Tuning a nanobody against a DUF2188 domain

An arginine on a helix of the target meets four binder residues at once, some from the framework and some from CDR3. The target is a DUF2188 domain-containing protein from Gammaproteobacteria, and the binder is a 120-residue nanobody. All structures and binding outcomes here come from computation, not measurement.

Target sequence: MPYFIYNIDPKKQLTYLDNNPNYREAREQARGLRAAQAEDDKGTIKIVFAQNQNEAERLLQATREAPVIGDD

Starting nanobody: DVQLVESGGGLVQPGGSLRLSCAASGDISGIDAMGWYRQAPGKQRELVATIDEYGYTNYADSVKGRFTISRDNAKNTVYLQMNSLRPEDTAVYYCNAEKLENPHIEDAYWGQGTLVTVSS

Numbering runs sequentially along each chain, with no antibody scheme. The arginine is target R34, contacted by binder R45, E106, A108 and W110. Nearby, target R27 and R31 form salt bridges with acidic binder residues, while CDR3 pairs its backbone with a target strand at I47 and F49. Each round mutates the best design so far, and mutations carry forward only where stated.

1. What is the verdict on T50V? Strongly detrimental to predicted binding. In CDR2, T50 rests against target R31, and with valine the model cannot place the binder reliably. Valine is about the same size but lacks a hydroxyl, which suggests that polarity matters beside this arginine.

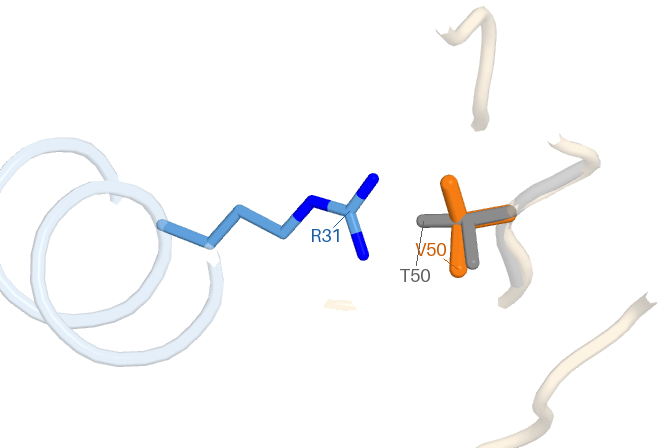
T50V laid onto the earlier design's pose near target R31, with the old side chain gray, the new one orange and target residues blue. Dashes in these pictures mark polar contacts in a single prediction; the text goes by what most predictions agree on, which may be fewer bonds.

2. Does P103Y+D107Y hurt or help binding? It is predicted to hurt badly. In CDR3, position 103 only grazes target F49 with either residue, while Y107 stays against target K46 but loses the salt bridge. These modest changes do not explain so large a drop, and neither mutation can be singled out.

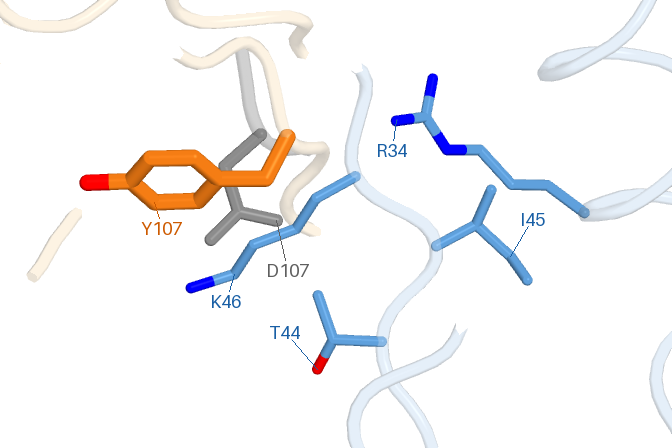
D107Y beside target R34, T44, I45 and K46.

3. Does I105Q make the binder less effective? Yes, far less, as modelled. I105 of CDR3 nestles against target V48, L60 and T63, between strand and helix. Glutamine yields no dependable pose, probably because its polar amide suits this largely hydrophobic patch poorly.

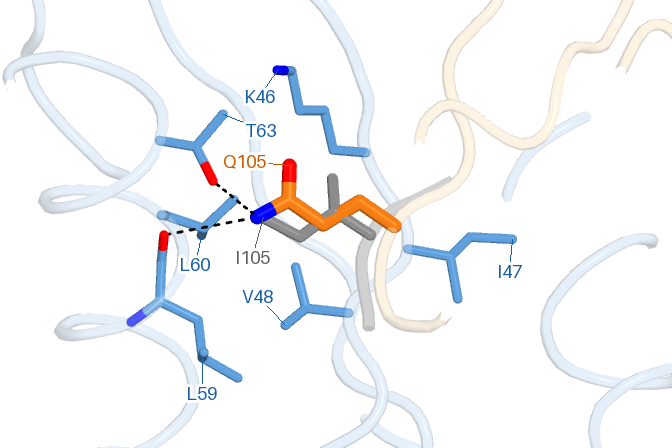
I105Q with target V48, L59, L60 and T63.

4. Plainly put, does H104V+A108L help or harm? It greatly harms predicted binding. In CDR3, H104 hydrogen-bonds to the backbone of target F49 and leans on L59, while A108 lies against target R34. The variant has no trustworthy placement. Branching at 104 or bulk at 108 could be responsible.

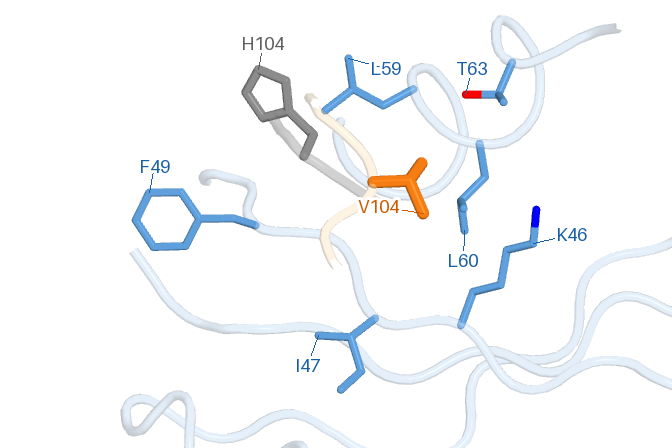
H104V near target F49, L59 and T63.

5. How does binding shift, if at all, with I105Y? The prediction shifts sharply downward. Isoleucine's fit against target V48, L60 and T63 gives way to an uncertain pose. Tyrosine's rigid ring and hydroxyl may be more than this patch accommodates.

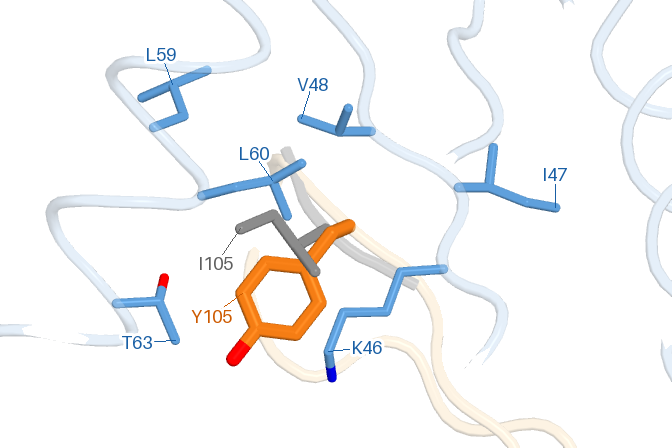
I105Y with target V48, L59, L60 and T63.

6. True or false: would Y56H boost affinity? False; predicted affinity stays about level. Neither tyrosine nor histidine at this CDR2 position keeps a lasting contact with the target, so there is apparently little to gain or lose.

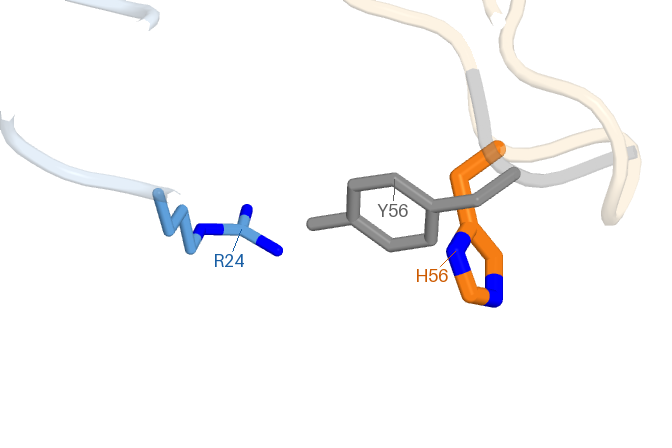
Y56H with target R24.

7. And the verdict on Y56A? Essentially neutral in the prediction. Alanine makes no consistent contact either. Removing the whole ring at so little cost suggests that it does not support the interface indirectly.

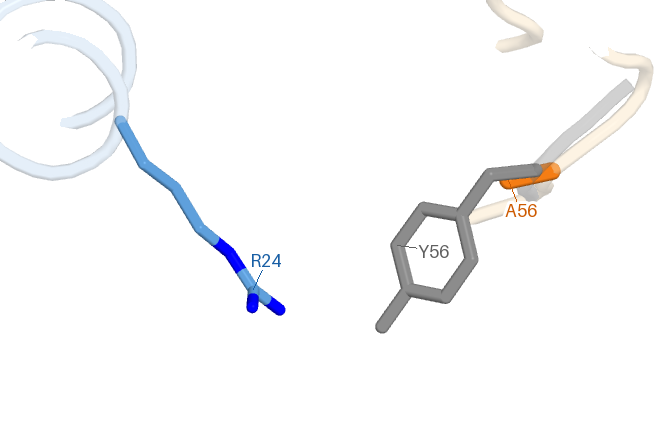
Y56A with target R24.

8. Would you say A33V+H104R hurts or helps? It helps predicted binding, and this becomes the best design so far. R104 keeps the hydrogen bonds to target F49 and the contact with L59, now also lies along F49, and forms a salt bridge with target E55. Position 33 in CDR1 only brushes target R27 and R31, as before. Binder L47 and T50 lose contact with R31, and binder E98 loses its bridge to R34. Arginine's reach and charge offer a plausible explanation, but the two mutations are not tested apart.

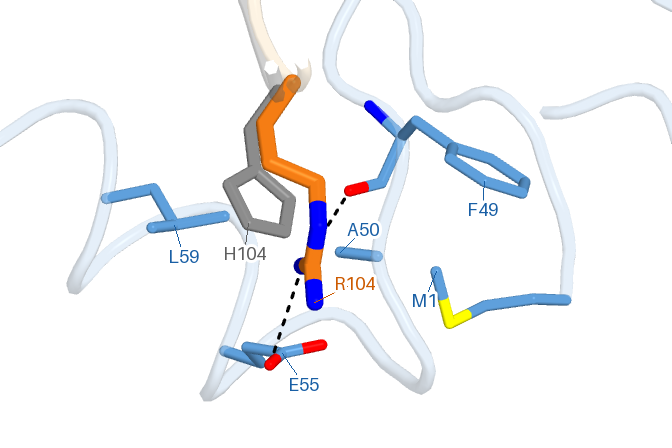
H104R among target M1, F49, A50, E55 and L59.

9. Does D27Y+D107K render the binder less effective? No; it is predicted to be about equally effective. Binder position 27, in CDR1, stays free of the target. K107 gives up the salt bridge to target K46 but lies against it and T44. Meanwhile binder E101 bridges to K46 and I105 touches it, which may compensate.

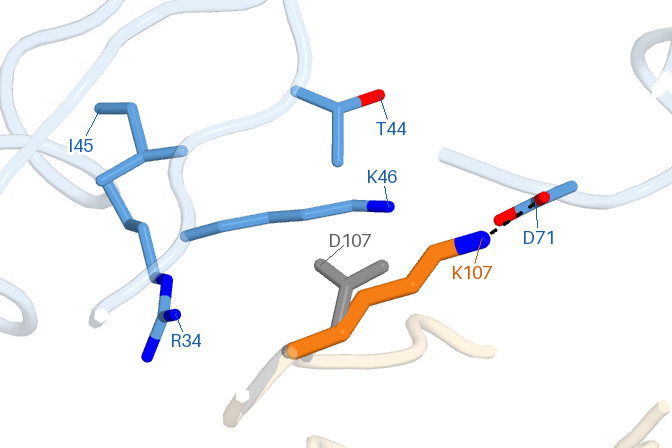
D107K near target R34, T44, I45, K46 and D71.

10. Does D27A help or harm? Neither, really, by the prediction. Binder D27 has no persistent target partner and alanine finds none, so this charge appears dispensable.

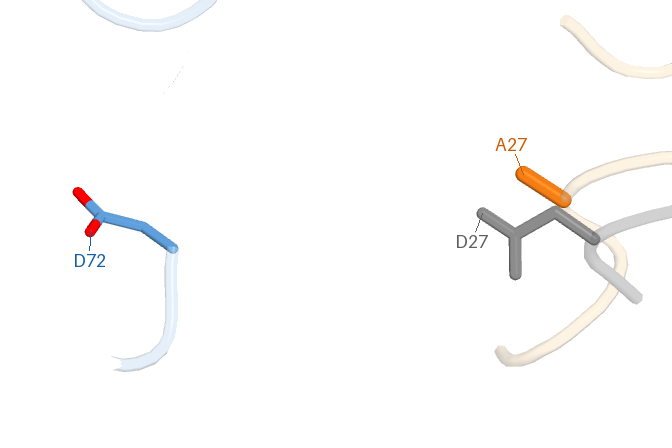
D27A with target D72.

11. Can you tell which way binding shifts, if any, with A108Q? Steeply downward, as computed. Glutamine keeps alanine's contact with target R34 and adds a hydrogen bond, and binder E98 regains its bridge to R34. However, framework W110 loses its contact with that arginine. The longer side chain may crowd the site, costing more than the new bonds repay.

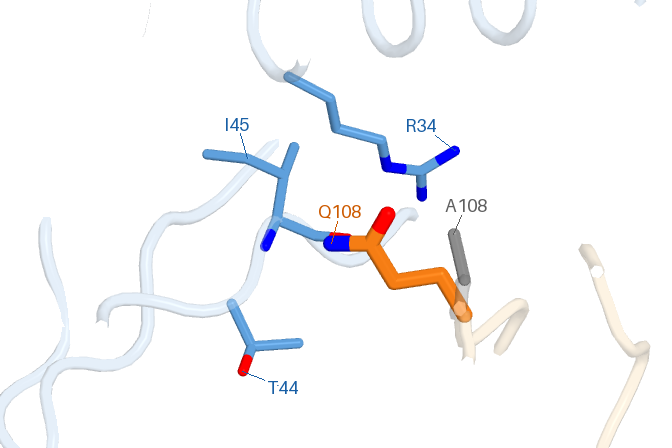
A108Q beside target R34, T44 and I45.

12. Is it true that E106D+D107G boosts affinity? False; predicted affinity goes down. In the best design so far, CDR3's E106 bridges to target R27 and contacts I47. The shorter aspartate keeps the I47 contacts but trades the bridge for packing and a hydrogen bond with target Y23. Glycine at 107 nearly lets go of target K46, although binder I105 now reaches it. Shorter reach and a looser backbone could both contribute.

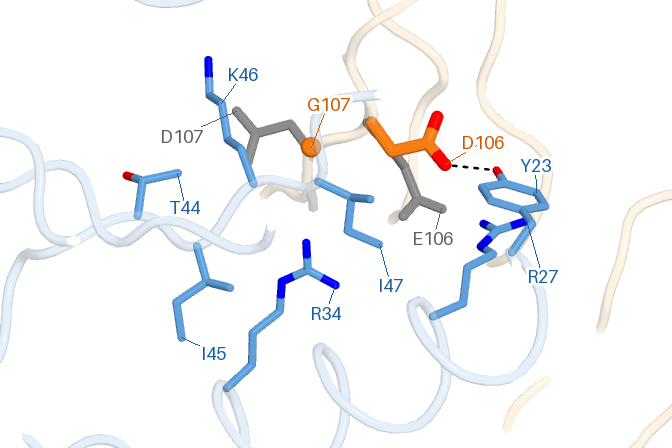
E106D+D107G with target Y23, R27, R34, K46 and I47.

13. What is the verdict on D32Y+E106M? Detrimental, the prediction says. D32 in CDR1 and E106 both lose their salt bridges to target R27, as does binder E98. Y32 hydrogen-bonds to target Y23, and M106 settles against target Y3, Y23 and I47, keeping its backbone bond. Framework Q44 also leaves target A36, and R45 loses its hydrogen bond to R34. Stripping R27 of its acidic partners may outweigh the added packing.

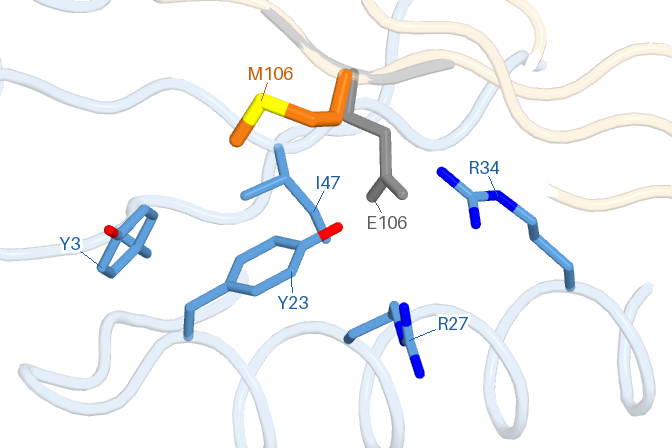
E106M among target Y3, Y23, R27, R34 and I47.

14. Does E106I hurt or help? It helps modelled binding and is carried forward with A33V+H104R. Isoleucine gives up the salt bridge but fits against target Y23, R27 and I47, preserving the backbone bond to I47. Framework Y37 gains contact with target R34, and L47 returns to target R31. A branched hydrophobe seems to suit this surface, which includes the carbon stem of an arginine, while binder D32 and E98 still answer that arginine's charge.

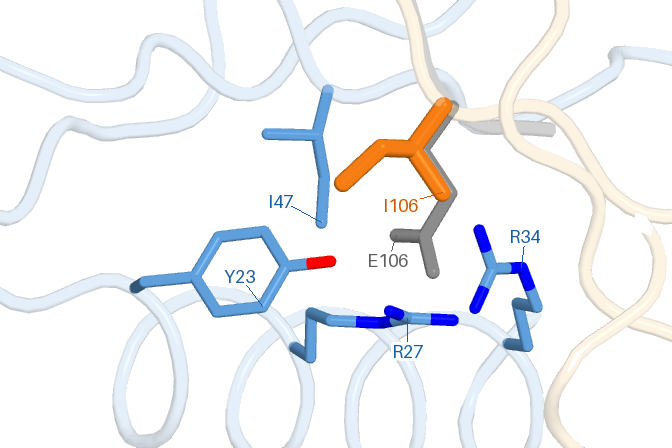
E106I among target Y23, R27, R34 and I47.

15. Does E53D leave the binder less effective? No; expected binding is about the same. This CDR2 mutation shortens the side chain and keeps its charge, and neither version engages the target steadily.

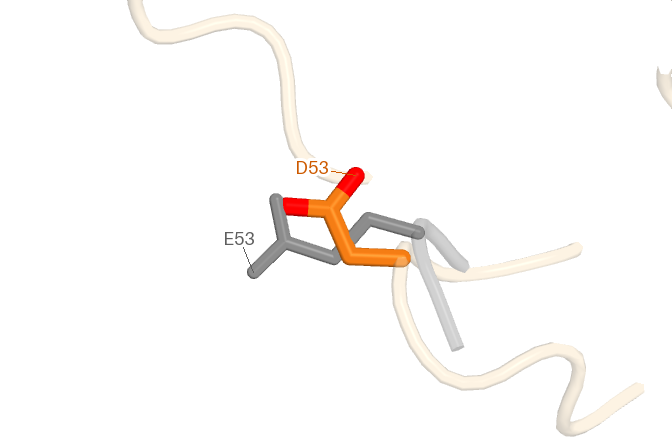
E53D, with no target residue close enough to draw.

16. In plain terms, does E98Y+A108W help or harm? It harms predicted binding severely. In CDR3, E98 bridges to target R27 and R31, and A108 sits against target R34. With two large aromatics there, no reliable complex emerges. Lost charge pairing, crowding or both are likely causes.

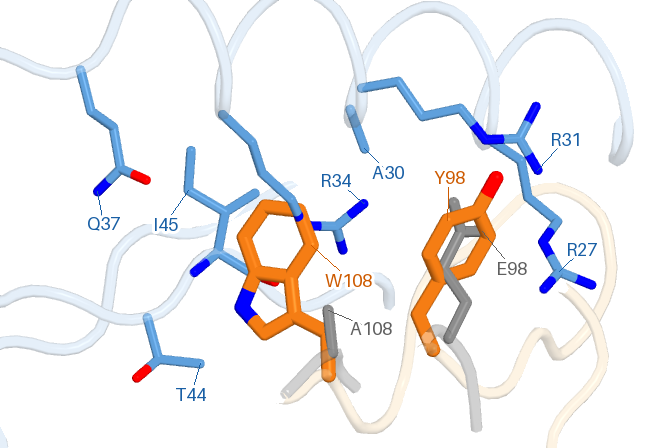
E98Y+A108W laid onto the earlier design's pose, near target R27, R31, R34 and T44.

17. How, if at all, does N102H+I105F shift binding? Downward, in the model. CDR3 position 102 loses its faint touch on target T63. F105 retains isoleucine's contacts with target V48, L60 and T63 and adds L59, so the contacts alone do not explain the decline. The ring may fit less well, though N102H could share the blame.

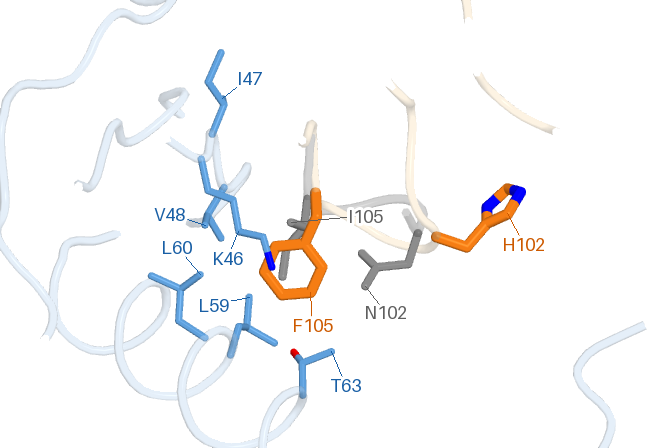
N102H+I105F with target V48, L59, L60 and T63.

18. True or false: does I105G raise affinity? False; computed affinity falls a long way. Glycine only skims the target strand and no longer reaches target L60 or T63. Neighbouring binder R104 also loses a hydrogen bond to target F49 and its contact with L59, suggesting that isoleucine anchors this stretch of the loop.

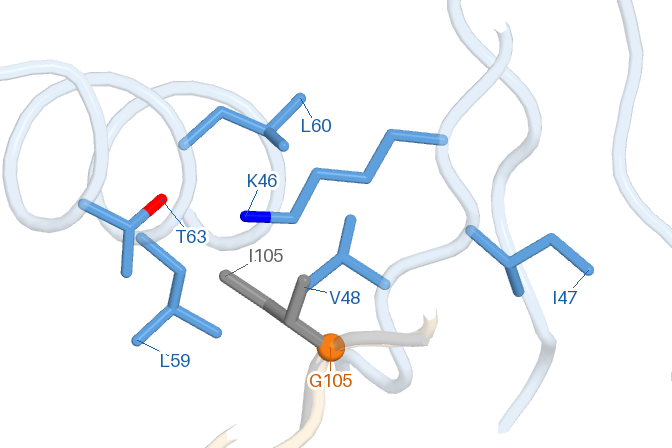
I105G with target K46, I47, V48, L59, L60 and T63.

19. What is the verdict on D107T? Beneficial for predicted binding, and the mutation is kept. Threonine stays against target K46 without a salt bridge, binder E101 takes over that bridge, and binder I105 gains contact with target L59. Threonine favors extended backbones, so it may suit a segment running alongside a strand.

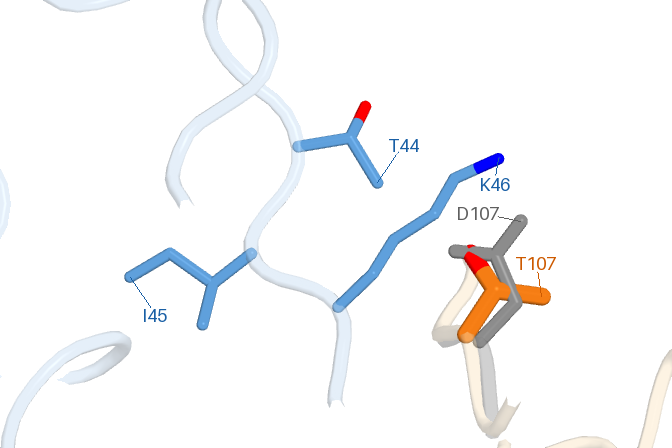
D107T beside target T44, I45 and K46.

The best design overall carries A33V+H104R+E106I+D107T. It is predicted to bind far better than the starting nanobody, and its interface is modelled with confidence.

Final nanobody: DVQLVESGGGLVQPGGSLRLSCAASGDISGIDVMGWYRQAPGKQRELVATIDEYGYTNYADSVKGRFTISRDNAKNTVYLQMNSLRPEDTAVYYCNAEKLENPRIITAYWGQGTLVTVSS

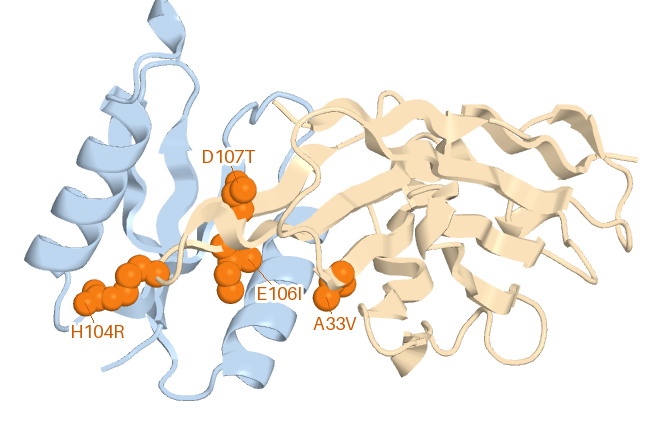
The final complex, with the target pale blue, the binder pale orange and side chains that differ from the start as orange spheres.

Against this target, the predictions favor a CDR3 whose backbone pairs with target I47 and F49, with binder positions 104 to 107 carrying much of the interface. They favor a long, positive side chain at 104 that reaches target E55, though arginine is tested only alongside A33V. Isoleucine suits both 105, against target V48, L59 and L60, and 106, against target Y23 and R27. Threonine suits 107, with binder E101 supplying the charge partner for target K46.

Along the arginine-rich helix, the predictions favor keeping binder D32 and E98 acidic, threonine at 50 and a small residue at 108, with framework Y37, R45 and W110 around target R34. They argue against polar, aromatic or absent side chains at 105, bulk at 108, and leaving target R27 without an acidic partner. The mutations tried at binder positions 27, 53 and 56, which lack lasting target contacts, make little predicted difference.